A tyrosine near the end of a helix, with a glutamate beside it in the following loop, marks this site on the EIIB component of the Escherichia coli N,N'-diacetylchitobiose-specific PTS system. The binder is a helical minibinder of 65 residues. All structures and binding effects here are computed predictions, and none is an experimental finding.

Target sequence: MEKKHIYLFCSAGMSTSLLVSKMRAQAEKYEVPVIIEAFPETLAGEKGQNADVVLLGPQIAYMLPEIQRLLPNKPVEVIDSLLYGKVDGLGVLKAAVAAIKKAAAN

Starting binder: SEEEEMEFISERRRQRLLEEYRRGGVRGARRWIRRMYELLREVHLDEEYARRFLRAARRFLRRIQ

Predicted starting complex, target first:
């Protein structure tokens, strides 16, 4: 089975490295076939083309309509601010997988 | 086959199931299996994966009793 790509975008100066690390640890622990990477928000249009789901840090929630326009065939979601603040890697992983599944059902 | 089913549940998961069994007996092990099943159902793209885990975990639990 080919791995699914979960790409996160956040504003400059905001660290998502811990969140990504925790998400990767959970994916490994539960043997979920995903590739998880984070990029600066300015690369959303470019990098998002290769994503199976695009996640936006809550600080750039205002960019959602623009990113959806740039990526009309991709699921794009804002990370729940509670999950982001708690650095809840499993919670965000669940949301990402749910979004992939929802897109596949359509 | 039973051998194929046993290989489906990883060594790490078998060790964790043993730990839960030692800690809380059959009830504790079953609780962990249910929690793991629910989690796998949410995070895996293949809906059958969680069901295969459930069957393998229950079989393993029967053998260690």
């Amino acid at each position: 089975m080919e791995k699914k790509h979960i790409y996160l975008f956040c504003s400059a100066g905001m660290s998502t490295s811990l969140l990504v690390s925790k998400m990767r640890a959970q994916a490994e622990k539960y043997e979920v076939p995903v590739i998880i990477e984070a990029f600066p928000e300015t690369l959303a249009g470019e990098k998002g083309q290769n994503a199976d789901v695009v996640l936006l840090g809550p600080q750039i929630a205002y960019m959602l309509p623009e990113i959806q326009r740039l990526l009309p065939n991709k699921p794009v979601e804002v990370i729940d601010s509670l999950l982001y603040g708690k650095v809840d890697g499993l919670g965000v992983l669940k949301a990402a997988v749910a979004a992939i599944k929802k897109a596949a059902a359509n | 086959s039973e051998e194929e089913e046993m290989e489906f549940i990883s060594e790490r998961r078998r060790q964790r199931l043993l730990e839960e069994y030692r800690r809380g007996g059959v009830r504790g092990a079953r609780r962990w299996i249910r929690r793991m099943y629910e989690l796998l159902r949410e995070v895996h793209l293949d809906e059958e994966y969680a069901r295969r885990f459930l069957r393998a975990a229950r079989r393993f639990l029967r053998r260690i009793q």

At the start, the binder's third helix lays Met36, Leu39 and Leu40 against target Tyr30. The loop after it reaches target Lys4, Ile100 and Lys101, while binder Arg13 pairs with target Glu31. Each step mutates the baseline, meaning the best design so far.

Step 1. If the starting binder is mutated by E7R/H44Q/L45F, it is predicted to bind more strongly. In the binder's loop, Phe45 keeps leucine's contacts with target Lys4 and Ile100, gives up Lys101, and adds Pro33, Val34 and Val97. Gln44 preserves histidine's hydrogen bonds, and position 7 has no lasting contact. The ring probably covers this nonpolar patch better, though its effect is not isolated. All three mutations are kept.

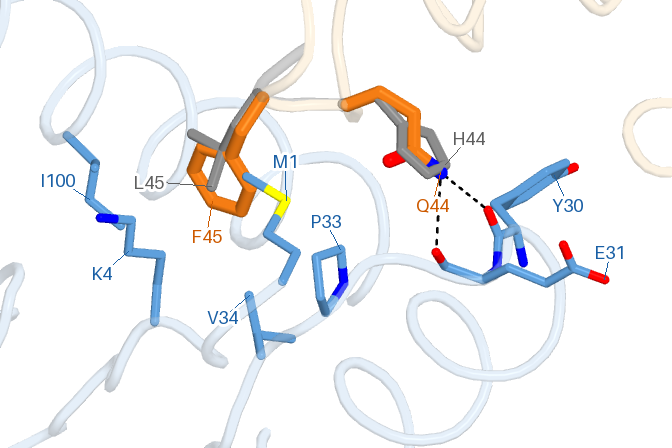
L45F and H44Q, with old side chains gray, new ones orange, and target residues including Lys4, Tyr30, Pro33 and Ile100 blue. The close-ups each come from a single predicted structure, whose polar contacts are dashed; the text counts only contacts that most of the models share.

Step 2. With L39V/E48D, the modelled binder appears to bind far more tightly. Val39 in helix 3 meets target Tyr30 and Leu90 as leucine did, and position 48 stays off the interface. Elsewhere, binder Ser10 gains a hydrogen bond to target Glu31, and Arg12 and Arg13 bond to the target backbone, while binder Arg41 and Tyr49 lose hydrogen bonds. Perhaps the shorter valine lets the binder settle differently. This becomes the baseline.

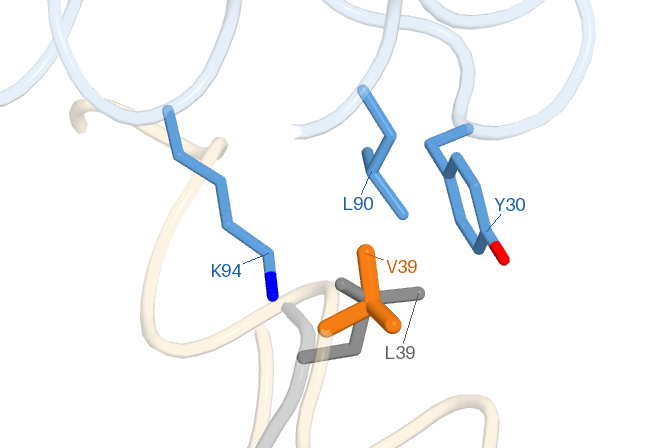
L39V beside target Tyr30, Leu90 and Lys94.

Step 3. The binder is changed by R23S/G28A, with no net effect on predicted binding. These positions, in helices 2 and 3, make no lasting target contact before or after. The baseline stands.

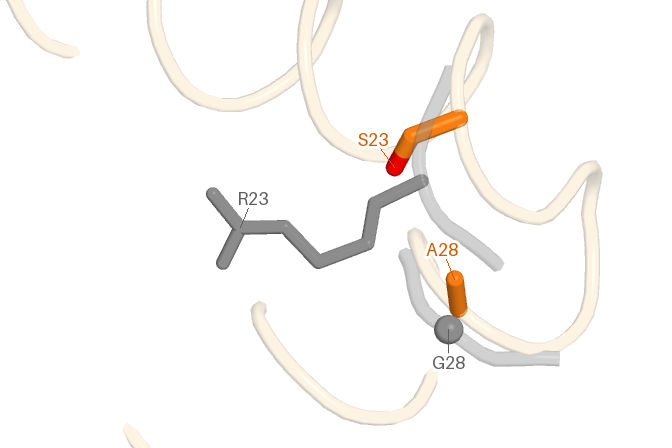
R23S and G28A, with no target residue near enough to draw.

Step 4. The computed verdict on R13G/Y49Q is greatly reduced binding. Arg13 in helix 2 forms a salt bridge with target Glu31 and a hydrogen bond to the Tyr30 backbone. Glycine supplies neither and may also loosen the helix. Binder position 49 only grazes the target in either form. Both mutations are dropped.

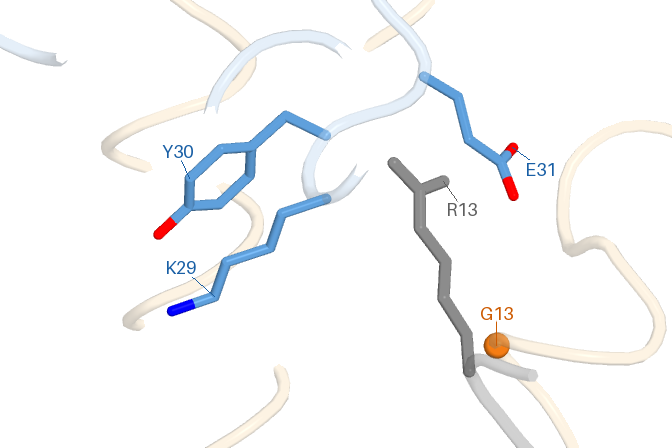
R13G beside target Lys29, Tyr30 and Glu31.

Step 5. The binder bearing R13I/V43W falls far below the baseline in predicted binding and is discarded. No reliable pose emerges, so new contacts cannot be read. Binder Val43 normally nestles among target Tyr30, Val32, Leu93 and Lys94, where tryptophan may be too bulky, but Ile13 could share the blame.

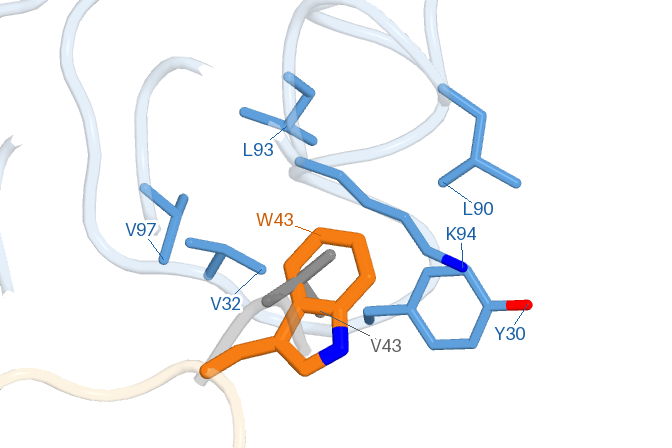
V43W among target Tyr30, Val32, Leu93 and Lys94.

Step 6. If the baseline is mutated by S10H/R13N, it is expected to bind less strongly. Binder Ser10 and Arg13 both hold target Glu31, whereas neither replacement keeps a contact, and binder Arg12 loses its backbone bond to target Glu28. This thinner polar network plausibly explains the drop, and the pair is set aside.

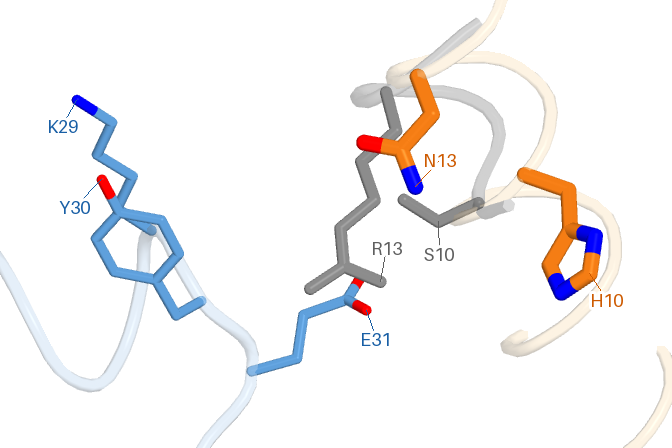
R13N and S10H near target Lys29, Tyr30 and Glu31.

Step 7. With R13L/D48E, the binder appears in the model to bind more tightly. Leu13 gives up arginine's salt bridge and hydrogen bond but still rests against target Glu31, unlike glycine or asparagine. Position 48 returns to glutamate, still without contact. The contacts alone do not explain the gain, although both new residues suit helices. Both carry forward.

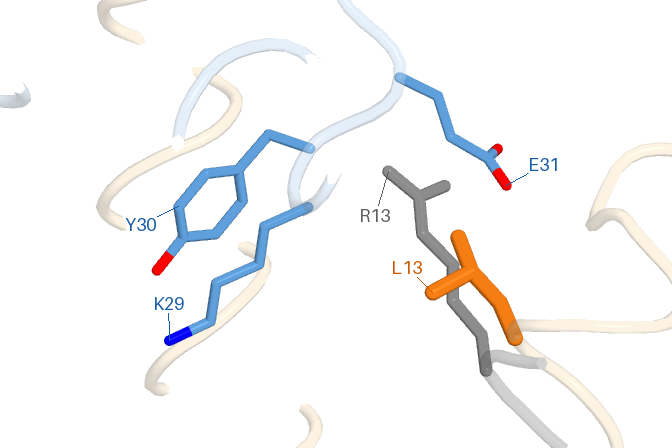
R13L beside target Lys29, Tyr30 and Glu31.

Step 8. The binder is changed by R12W/V39F/F45D, and severe impairment is predicted. In the baseline, binder Arg12 now pairs with target Glu31 and bonds to the backbone of Glu28 and Lys29. The mutations remove that arginine, enlarge the residue facing target Tyr30, and replace the loop's ring with a charge. The resulting pose is too uncertain to apportion blame, and none is kept.

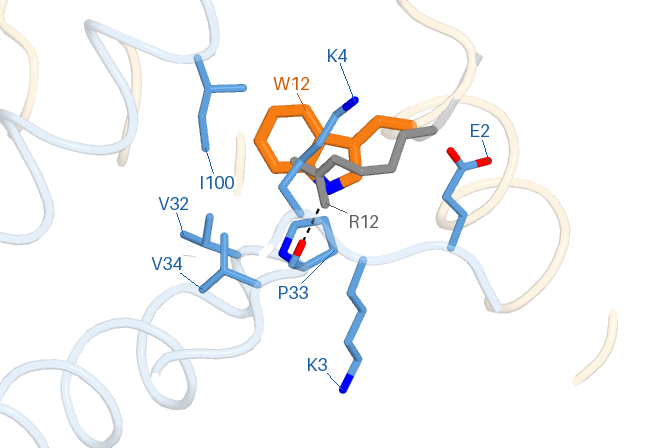
R12W, with the old binder overlaid on the new pose, near target Lys4, Pro33 and Ile100.

Step 9. The verdict on R35E/R52A is essentially unchanged predicted binding. These positions in helices 3 and 4 engage the target neither before nor after, which probably explains why the charge shift is tolerated. The baseline stays.

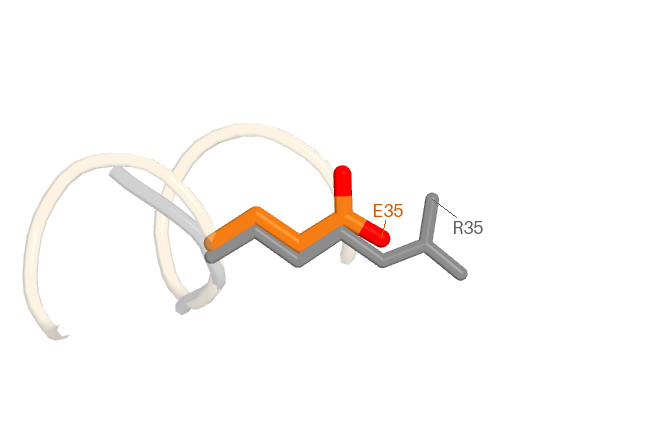
R35E, with no target residue within drawing range.

Step 10. The binder bearing R12Y/F45M is predicted to underperform the baseline. Tyr12 leans on target Glu31 without arginine's salt bridge or backbone bonds. Met45 retains target Lys4, Val97 and Ile100 but misses Met1, Pro33 and Val34. Either loss could matter, and neither mutation is adopted.

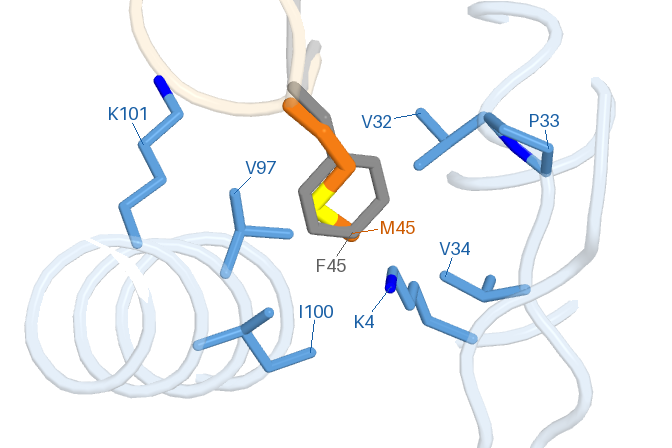
F45M facing target Lys4, Pro33, Val34, Val97 and Ile100.

Step 11. If the binder takes E42S/F45E, it is expected to bind less strongly. Ser42 in helix 3 still touches target Lys94 but loses the salt bridge. Glu45 gains one with target Lys4, yet keeps only Ile100 of the ring's nonpolar partners. The new charge pair apparently cannot repay these losses, so the baseline holds.

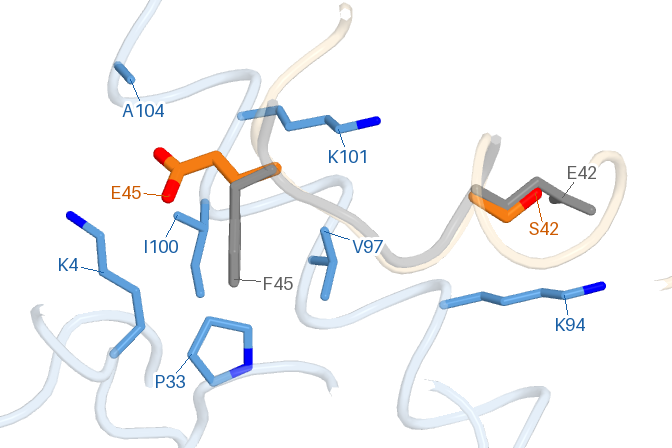
F45E and E42S with target Lys4, Lys94, Val97 and Ile100.

Step 12. With R12N/Q44R, the modelled binder appears to bind less tightly. Arg44 preserves glutamine's hydrogen bonds and adds contact with target Val32. Asn12, however, only brushes target Glu31, so losing the long, charged side chain there is the likelier cause. The pair is dropped.

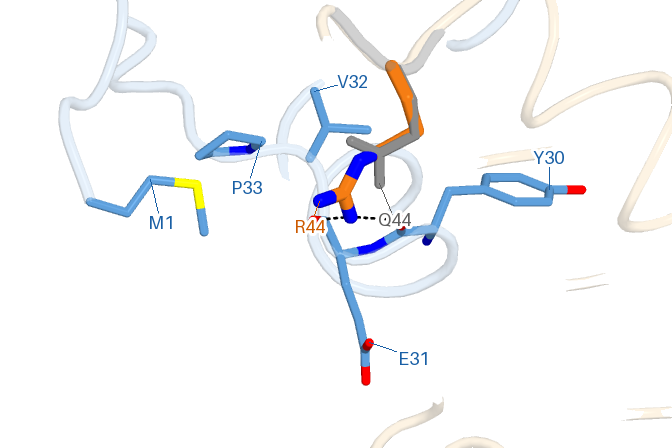
Q44R beside target Tyr30, Glu31 and Val32.

Step 13. The binder is changed by L13F/L40Q/F45L, and what follows is a predicted impairment. Phe13 adds contact with target Tyr30, but polar Gln40 scarcely reaches that ring, and Leu45 lets go of target Val34. The lost nonpolar packing may outweigh the addition. Nothing carries forward.

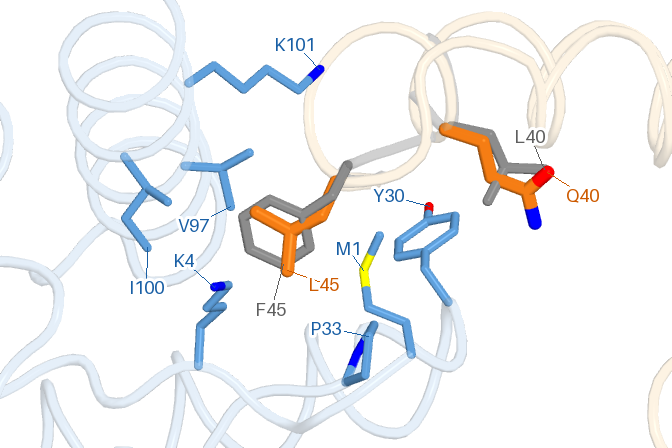
F45L and L40Q with target Lys4, Tyr30, Pro33 and Ile100.

Step 14. The computed verdict on V39Y/E42M is reduced binding. Tyr39 meets the same target residues as valine, while Met42 touches target Lys94 without pairing with its charge. Binder Gln44 also loses its backbone bond to target Lys101. Extra bulk, the missing salt bridge or both may be responsible, and the baseline remains.

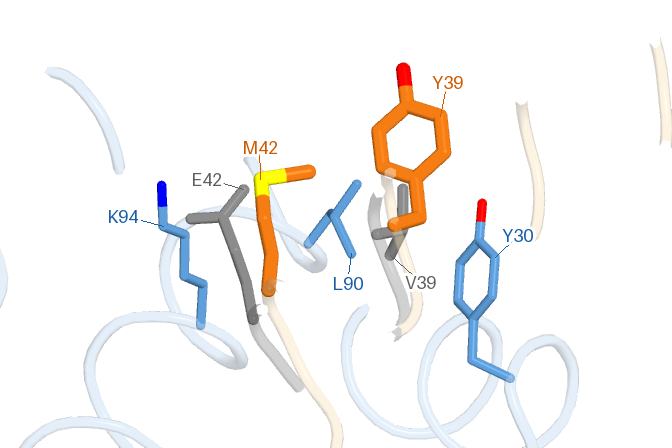
V39Y and E42M against target Tyr30, Leu90 and Lys94.

Step 15. The binder bearing R12K/L13D slightly underperforms the baseline in prediction and is not kept. Lys12 retains only the backbone bond to target Lys29, and Asp13 puts a negative charge near target Glu31. Both look unfavorable, and the contacts leave the small size of the penalty unexplained.

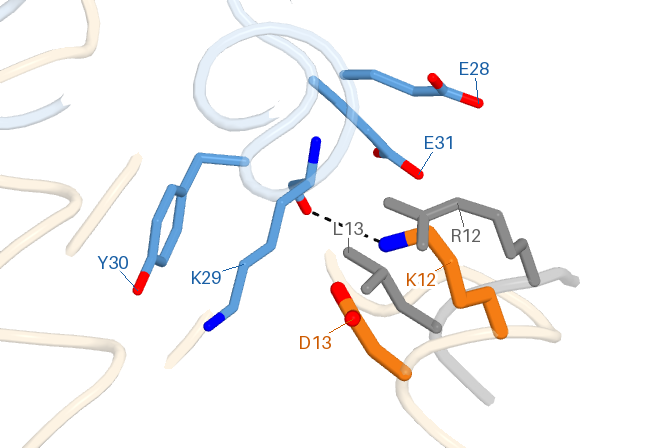
R12K and L13D beside target Glu28, Lys29, Tyr30 and Glu31.

Step 16. If the binder is mutated by S10V/F45N, it is predicted to bind far less strongly. Valine cannot make serine's hydrogen bond to target Glu31, and small, polar asparagine is an unlikely substitute for the ring. With no dependable pose, this remains chemical inference. Both mutations are dropped.

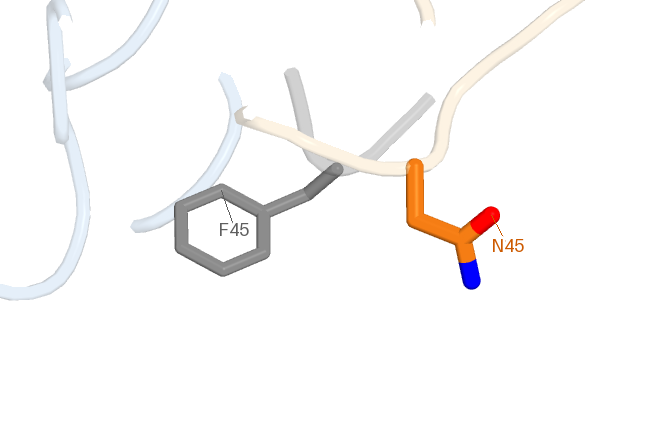
F45N, with the old binder overlaid on the new pose and no target residue near enough to draw.

The best design is the baseline from step 7. It carries E7R/R13L/L39V/H44Q/L45F and is predicted to bind far better than the start, with a confidently modelled interface.

Final binder: SEEEEMRFISERLRQRLLEEYRRGGVRGARRWIRRMYEVLREVQFDEEYARRFLRAARRFLRRIQ

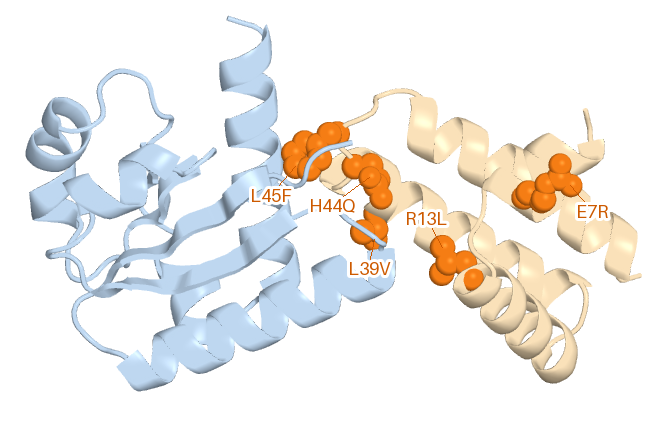
The final complex, with the target pale blue, the binder pale orange, and side chains that differ from the start as orange spheres.

The predictions favor a nonpolar face around target Tyr30, built from binder Met36, Leu40 and compact valines at 39 and 43. They also favor phenylalanine at binder position 45, spanning target Pro33, Val34, Val97 and Ile100. Polar contacts frame this packing: binder Ser10 and Arg12 hold target Glu31, Arg12 and Gln44 bond to the target backbone, and Glu42 pairs with target Lys94. Binder position 13 need not be charged, since leucine serves there.

Because the mutations come in groups, the cautions are inferences. The predictions argue against aromatic bulk at binder positions 39 and 43, smaller or polar replacements for Phe45, glycine or short polar residues at 13, and giving up Arg12 or Glu42.